# Fitting a minibinder to HPr

A histidine that carries a phosphoryl group between partner proteins is the signature residue of the target, an HPr family phosphocarrier protein. It lies in a loop at the site considered here for a 90-residue minibinder. All structures and binding effects below are computed, not measured.

Target sequence: MISKKVTIKNPTGLHLRPAGLFCKMALEYESKITFRYRESEGNAKSVLSVLGACIKSGDTIEIVCEGKDESKALDAMVELVESGIGE

Starting binder: MSRKERKEKIEKRGNELFFKILESGGEEYKENILDGKAEKYYDKIKDKRLKKYVKEFLEIYVKEMGFYKNLSEEQKRLVKILEKLLKRLQ

Predicted complex (target, then binder):
Amino acid sequence: MISKKVTIKNPTGLHLRPAGLFCKMALEYESKITFRYRESEGNAKSVLSVLGACIKSGDTIEIVCEGKDESKALDAMVELVESGIGE
Amino acid sequence: MSRKERKEKIEKRGNELFFKILESGGEEYKENILDGKAEKYYDKIKDKRLKKYVKEFLEIYVKEMGFYKNLSEEQKRLVKILEKLLKRLQ
Repeated sequence: MISKKVTIKNPTGLHLRPAGLFCKMALEYESKITFRYRESEGNAKSVLSVLGACIKSGDTIEIVCEGKDESKALDAMVELVESGIGE
Repeated sequence: MSRKERKEKIEKRGNELFFKILESGGEEYKENILDGKAEKYYDKIKDKRLKKYVKEFLEIYVKEMGFYKNLSEEQKRLVKILEKLLKRLQ
């Protein structure tokens, strides 16, 4: 199990289209992928969970990956967020 | 069915609907449906199958957002708009 904190810098946060892209990337990996935000934990493989967390631009989340491909999954998720999630 | 299994089923269905909307070229409708103009853009959808997927996704979205106690003001406003739309569509 590995994790990393990332700051959301795209203008809309993890809302609408960025939420879908975040979820779609998570679905490419076998590892369990969760995110921690404030006092909540959510399923990165659920678009409803991502939308429901109401994560905004400038917020920091912790992405947590656990599984055979956890290192690749974490790297991909972090790179996606740091690239601005298609924005 | 356990609470965990029910949650997983709802999450899976939400993903299916969301990505069907995107695949149907519905990205424009999804963004406009999930901001302040939901009624206008919903009424413009001509594809009956897409319109059904959008309606079902919005129903699930509104229901699931009701479980969160710390919605942003933007999310609260969106939920209110969507509730009004869904009531009209009954």

At the start, the binder's first helix hydrogen-bonds through Glu11 to target Asn43, and through Asn15 to the backbone of target Lys45 and Val47, while Phe18 and Phe19 gather around target Gly20. In helix 2, Glu27 forms a salt bridge with target Arg17. In helix 4, Phe57 and Ile60 rest against target Leu48.

Each design makes one or more swaps in the baseline, the best binder so far. Target residues are marked as such; all others belong to the binder.

## Design 1

Problem: Assume tryptophan is introduced in place of Asn15, and glutamate in place of Leu71. Is binding predicted to drop?

Solution: Yes, it is predicted to drop sharply, and the baseline stays. Asn15 bonds to the target backbone, whereas loop residue Leu71 has no lasting contact. A bulky ring plausibly cannot stand in for the small amide, but this design cannot be placed reliably on the target, and neither swap is tested alone.

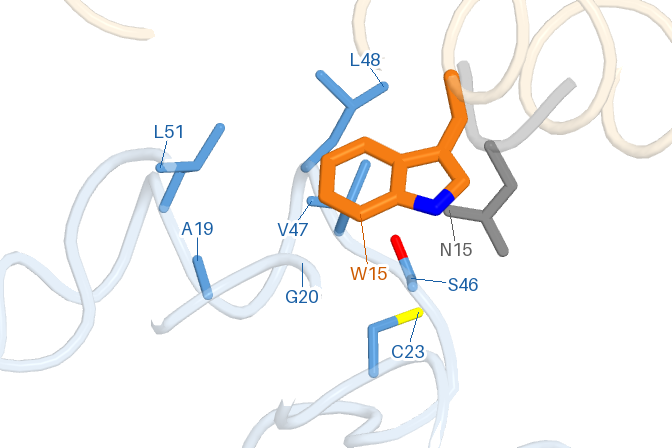
Tryptophan (orange) in place of Asn15 (gray), laid onto the baseline pose near target Gly20, Ser46 and Val47 (blue). In every panel, a dashed line is a polar contact in that particular model; only those that persist from model to model count as bonds in the text.

## Design 2

Problem: What does tryptophan in place of Phe19 do to predicted affinity?

Solution: It leaves predicted affinity about the same and is not kept. The larger ring still meets target Gly20 and Lys24 but leaves target Cys23. The binder shifts: Asn15 packs against target Val47 and Glu64 bonds to target Ser46, while Met65 and Gln75 lose target Gly52 and Cys54. Gains and losses may cancel.

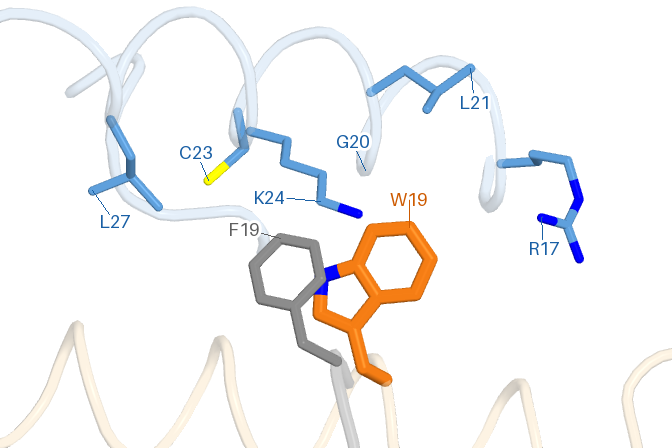
Tryptophan in place of Phe19, with target Gly20, Cys23 and Lys24.

## Design 3

Problem: Is phenylalanine in place of Tyr68 harmful or helpful to the complex?

Solution: Helpful, by prediction, and this becomes the baseline. Without its hydroxyl, the loop residue leaves target Gly52 and finds no consistent partner, so its own contacts do not explain the gain. The benefit may be indirect, as Asn15, Phe19 and Leu22 pick up packing against target Val47, Leu27 and Arg17, respectively.

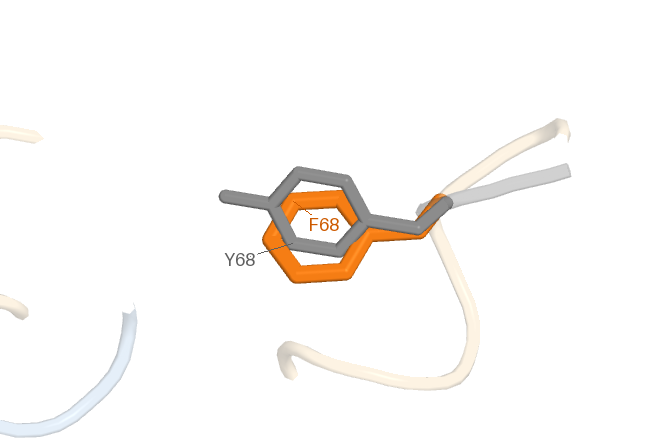
Phenylalanine in place of Tyr68, with the old binder laid onto the new pose and no target residue near enough to draw.

## Design 4

Problem: Would weaker binding be expected with valine in place of Leu22?

Solution: Yes, weaker binding is predicted, so leucine stays. From helix 1, it reaches target Arg17, whose side chain offers a hydrocarbon stretch beneath its charged tip. Valine, one carbon smaller, apparently falls short. Phe19 also slips away from target Cys23 and Leu27.

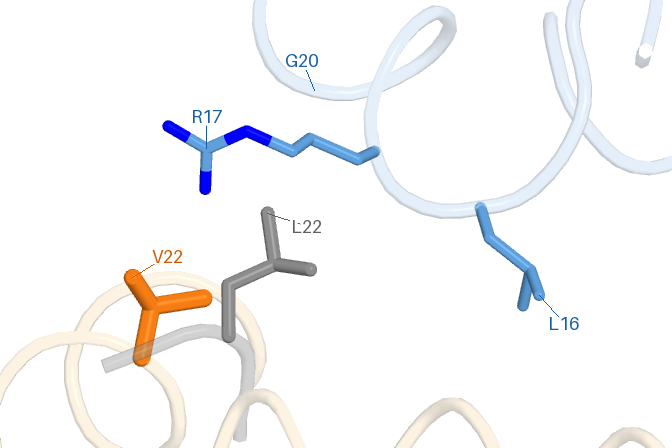
Valine in place of Leu22, with target Leu16, Arg17 and Gly20.

## Design 5

Problem: Assume leucine goes in place of Lys30, and arginine in place of Leu78. Is binding predicted to drop?

Solution: No, it is predicted to rise greatly, and both swaps enter the baseline. Neither old residue holds a steady contact. Leu30, in helix 2, now lies against target Leu16, while Arg78, in helix 5, only grazes target Leu51 and Cys54. Phe19 loses target Cys23 and Leu27. The hydrophobic pairing of leucines is an appealing explanation, but the two swaps' contributions cannot be separated.

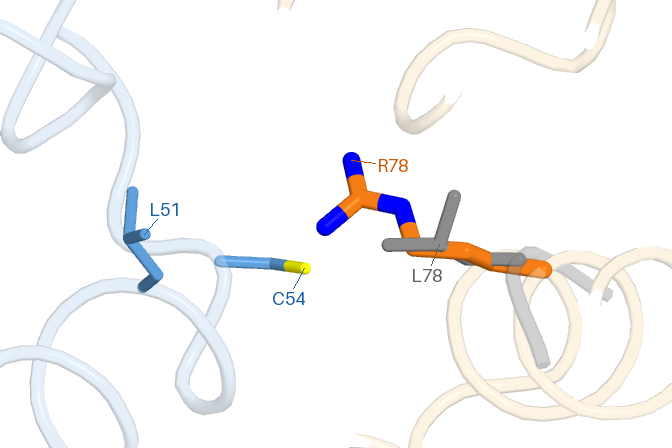
Arginine in place of Leu78, with target Leu51 and Cys54.

## Design 6

Problem: What do isoleucine in place of Asn15 and tyrosine in place of Leu34 do to computed affinity?

Solution: They greatly reduce predicted affinity, and both are dropped. Ile15 touches target Gly20, Cys23, Leu27 and Val47, but its side chain cannot make asparagine's hydrogen bonds. In helix 2, Tyr34 trades target His15 for target Leu48, Leu51 and Gly52, bonding to the backbone of target Leu48. The binder shifts and Glu27 loses its salt bridge. The new packing seemingly cannot repay the lost polar contacts, though either swap could be responsible.

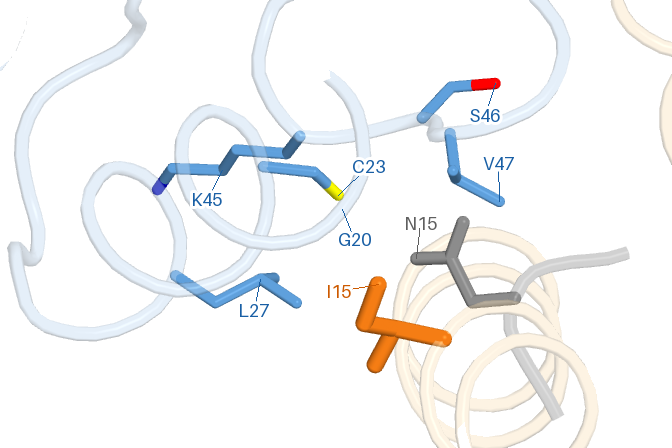
Isoleucine in place of Asn15, with target Cys23, Lys45 and Val47.

## Design 7

Problem: Is methionine in place of Glu27, together with glutamine in place of Leu34, harmful or helpful?

Solution: Harmful, by prediction, so the baseline stands. Met27 lies along target Leu16 and Arg17 but has no charge for the salt bridge. Where Leu34 rests on target His15, polar Gln34 merely brushes target His15 and Leu16. Either loss might account for the decline.

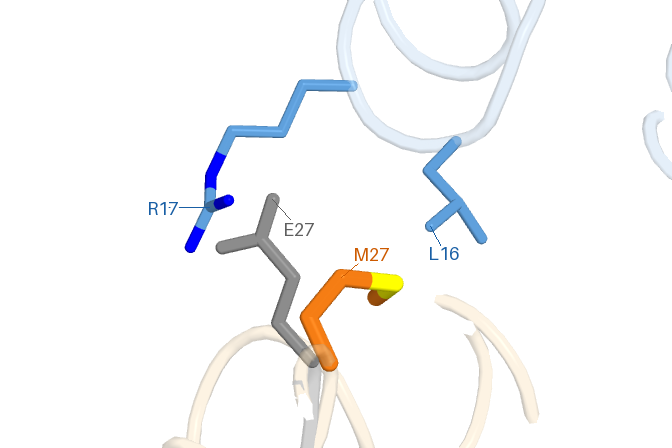
Methionine in place of Glu27, with target Leu16 and Arg17.

## Design 8

Problem: On the present baseline, would weaker binding be expected with tryptophan in place of Phe19?

Solution: No, better binding is predicted, and the swap is kept. Both rings contact target Gly20 and Lys24. Elsewhere, Glu64 gains target Leu48 and Ser49, and Phe68 gains target Ser40. Unlike in design 2, Phe19 has no contact with target Cys23 to give up, which may help explain why the same swap fares differently.

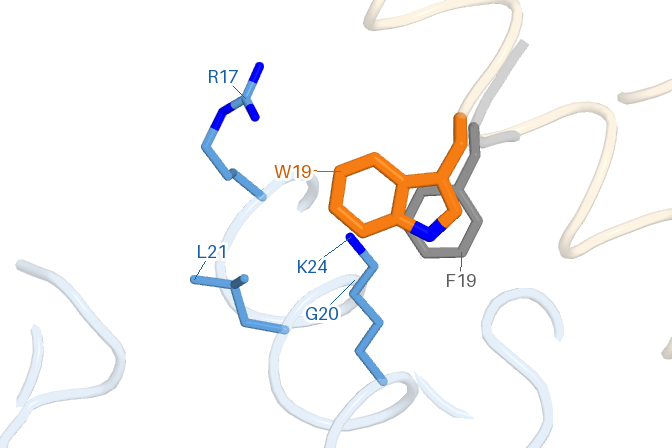
Tryptophan in place of Phe19, with target Arg17, Gly20, Leu21 and Lys24.

## Design 9

Problem: Assume leucine is introduced in place of Phe68. Is binding predicted to drop?

Solution: No, it is predicted to stay level, and Phe68 remains. By now the ring covers target Ser40, Ser49, Gly52 and Ala53. Leucine holds none of these, and Glu64 and Asn70 lose contacts too, while Asn15 gains packing against target Val47. The contacts do not explain why so much loss costs so little.

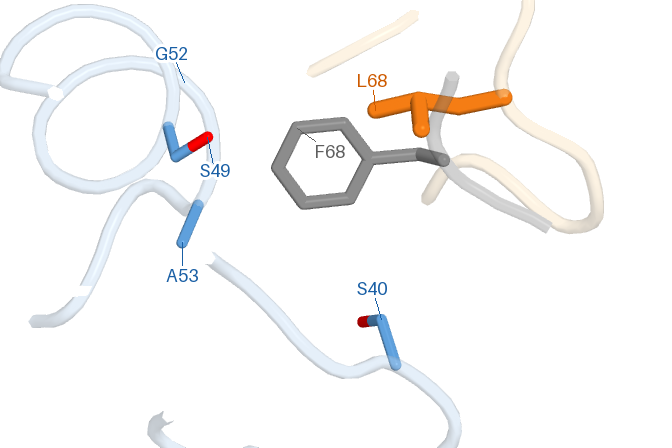
Leucine in place of Phe68, with target Ser40, Ser49, Gly52 and Ala53.

## Design 10

Problem: What does aspartate in place of Glu31 do to modelled affinity?

Solution: It leaves predicted affinity alone and is not adopted. The shorter acid, in helix 2, keeps touching target Leu16 and adds a hydrogen bond to target His15. Such a bond may earn little because it replaces bonds to water.

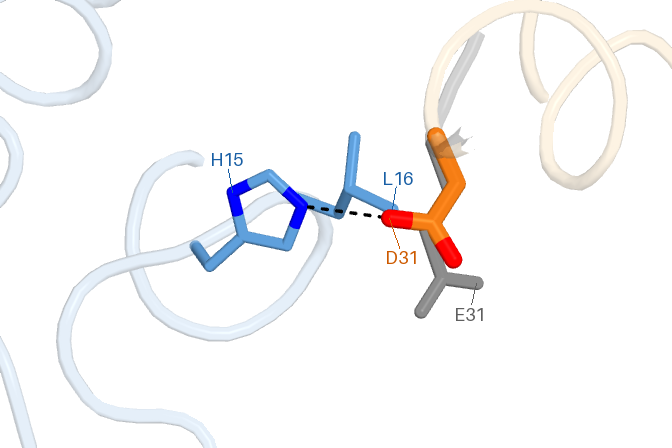
Aspartate in place of Glu31, with target His15 and Leu16.

## Design 11

Problem: Is leucine in place of Tyr61 harmful or helpful?

Solution: Neither; the prediction is roughly neutral, and tyrosine stays. From helix 4, its ring spans target Leu48, Leu51 and Gly52, whereas leucine reaches only the first. Other contacts rearrange, with Phe57 meeting target Val47 and Gln75 meeting target Ala53, perhaps in compensation.

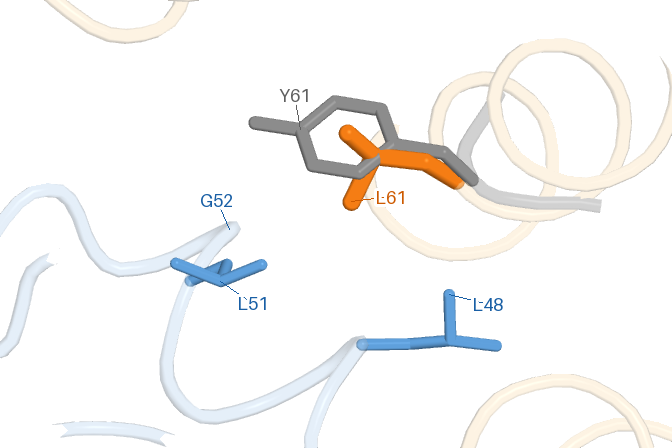
Leucine in place of Tyr61, with target Leu48, Leu51 and Gly52.

## Design 12

Problem: Would weaker binding be expected with tryptophan in place of Phe57?

Solution: No, comparable binding is predicted, and the baseline is unchanged. Either ring sits against target Leu48 and Leu51. Phenylalanine seems to cover this hydrophobic pair adequately, leaving the extra bulk with no new partner.

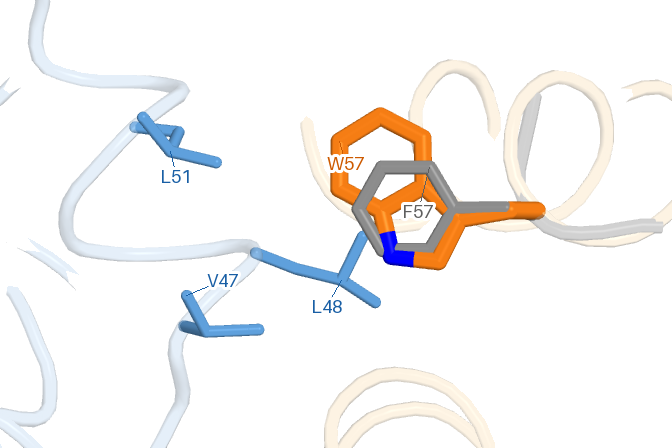
Tryptophan in place of Phe57, with target Val47, Leu48 and Leu51.

## Design 13

Problem: Assume tryptophan goes in place of Glu31, and methionine in place of Glu74. Is binding predicted to drop?

Solution: No, it is predicted to hold level, and neither swap is kept. Trp31 extends from target Leu16 onto target Thr12 and His15. In helix 5, Glu74 touches target Cys54 and forms a salt bridge with target Lys56, while Met74 only skims that lysine. A gain may offset a loss, or both may be unimportant.

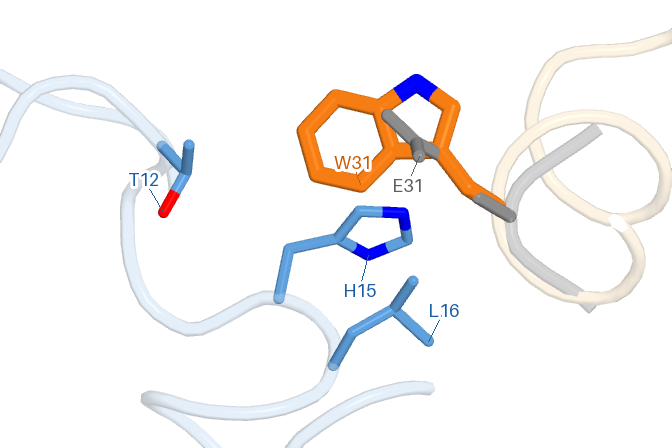
Tryptophan in place of Glu31, with target Thr12, His15 and Leu16.

## Design 14

Problem: What does methionine in place of Glu31 do to computed affinity?

Solution: Predicted affinity hardly moves, so glutamate stays. Both side chains lean on target Leu16, and Asp35 now hydrogen-bonds to target His15. The charge at position 31 appears dispensable.

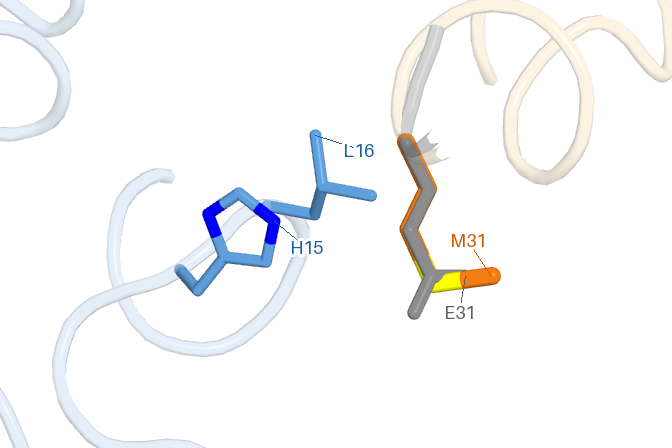
Methionine in place of Glu31, with target His15 and Leu16.

## Design 15

Problem: Is tyrosine in place of Gly14 harmful or helpful?

Solution: It is predicted to be harmful and is set aside. Glycine, in helix 1, scarcely reaches target Val47 and Leu48, and tyrosine presses against both. However, Phe57 and Ile60 lose target Leu48, and Tyr61 loses target Leu51. The added side chain probably crowds helix 4 off its patch.

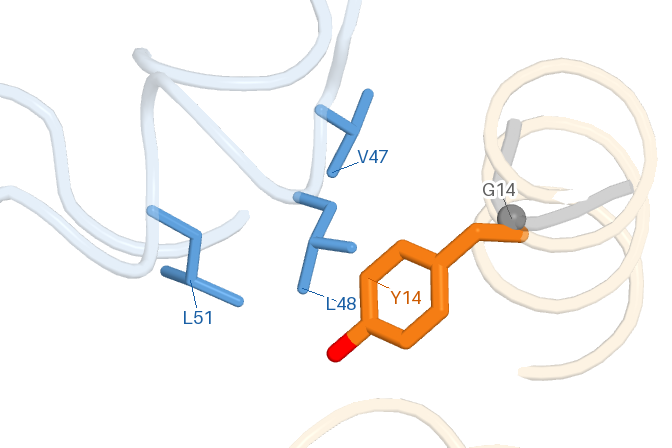
Tyrosine in place of Gly14, with target Val47, Leu48 and Leu51.

## Design 16

Problem: Would weaker binding be expected with asparagine in place of Gly14?

Solution: Yes, weaker binding is predicted, and glycine remains. Asparagine touches target Leu48, and the same helix 4 contacts disappear. Since a modest amide and a large ring cause the same disruption, the likely trouble is lack of room.

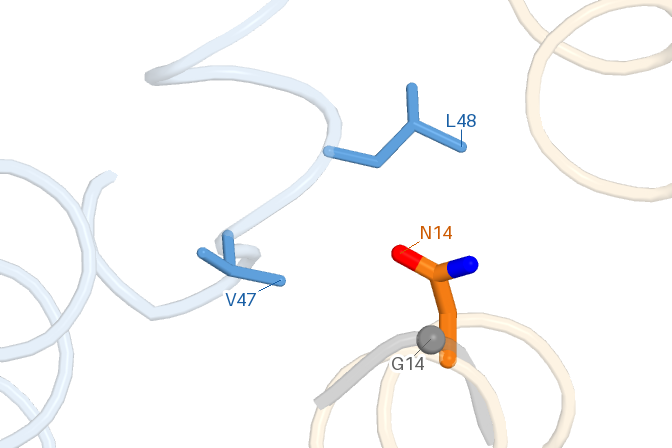
Asparagine in place of Gly14, with target Val47 and Leu48.

## Design 17

Problem: Assume isoleucine is introduced in place of Glu27. Is binding predicted to drop?

Solution: No, it is predicted to stay level, and the baseline stands. Isoleucine exchanges the salt bridge for packing against target Leu16 and Arg17, while Leu22 loses that arginine. Hydrophobic contact can apparently replace the charge pair. This casts suspicion on Gln34 in design 7, though methionine need not behave like isoleucine.

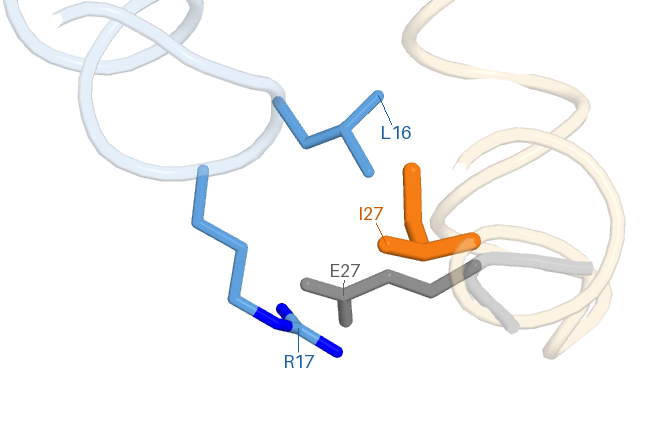
Isoleucine in place of Glu27, with target Leu16 and Arg17.

## Design 18

Problem: What does tyrosine in place of Phe18 do to modelled affinity?

Solution: It leaves predicted affinity much the same and is not kept. The ring retains target Leu16, Gly20 and Val47 and adds a hydrogen bond to the backbone of target Leu16. It also loses target Leu51, and Glu31 loses target Leu16, possibly offsetting the new bond.

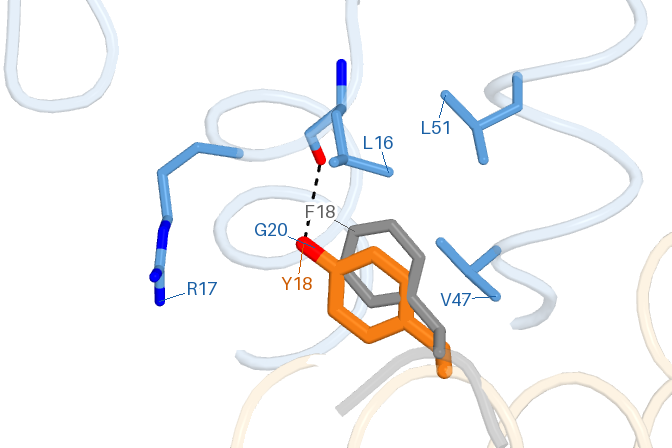
Tyrosine in place of Phe18, with target Leu16, Gly20, Val47 and Leu51.

## Design 19

Problem: Is isoleucine in place of both Phe18 and Glu31 harmful or helpful?

Solution: Neither; the pair is predicted to be roughly neutral and is not adopted. Ile18 keeps only target Val47, and Trp19 loses target Lys24. Meanwhile, Ile31 adds target His15, Glu11 bonds to target Ser46, and Phe57 reaches target Val47. These scattered gains may make up for the missing ring.

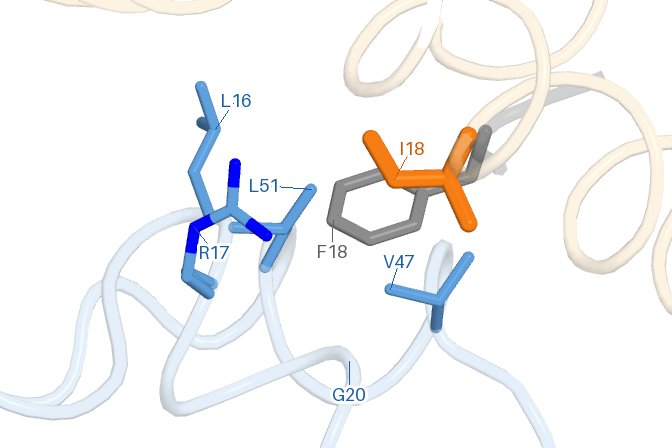
Isoleucine in place of Phe18, with target Leu16, Gly20, Val47 and Leu51.

## What the target asks of a binder

The best overall is design 8, which carries Trp19, Leu30, Phe68 and Arg78. It is predicted to bind far better than the start, and its interface is modelled with confidence.

Final binder: MSRKERKEKIEKRGNELFWKILESGGEEYLENILDGKAEKYYDKIKDKRLKKYVKEFLEIYVKEMGFFKNLSEEQKRRVKILEKLLKRLQ

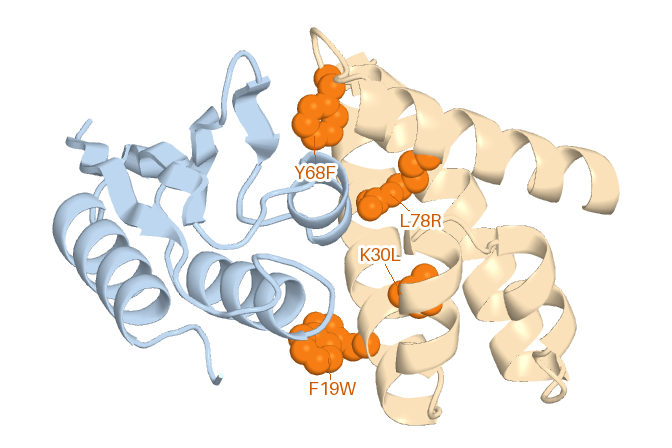
The final complex, with the target pale blue, the binder pale orange and side chains that differ from the start as orange spheres.

The predictions favor broad hydrophobic coverage around a few polar contacts. In helix 1, that means Glu11 bonding to target Asn43, Asn15 bonding to the target backbone, Phe18 or a similar ring over target Leu16 and Val47, and Leu22 reaching target Arg17. Tryptophan at 19 suits target Gly20 and Lys24, though its advantage depends on the surrounding sequence.

In helix 2, they favor Leu30 against target Leu16, a swap tested only alongside Arg78, and Leu34 against target His15. Position 27 can meet target Arg17 with either glutamate or isoleucine, and position 31 accepts varied chemistry. In helix 4, positions 57, 60 and 61 surround target Leu48 with hydrophobic side chains, with some freedom of size at 57 and 61. At loop position 68, phenylalanine is preferred to tyrosine, and leucine does about as well as phenylalanine.

The predictions disfavor adding bulk at Gly14 or shortening Leu22. Replacing Asn15 or Leu34 also looks risky, although that evidence comes only from paired swaps. Above all, they favor leaving helix 4 room to lie against target Leu48 and Leu51.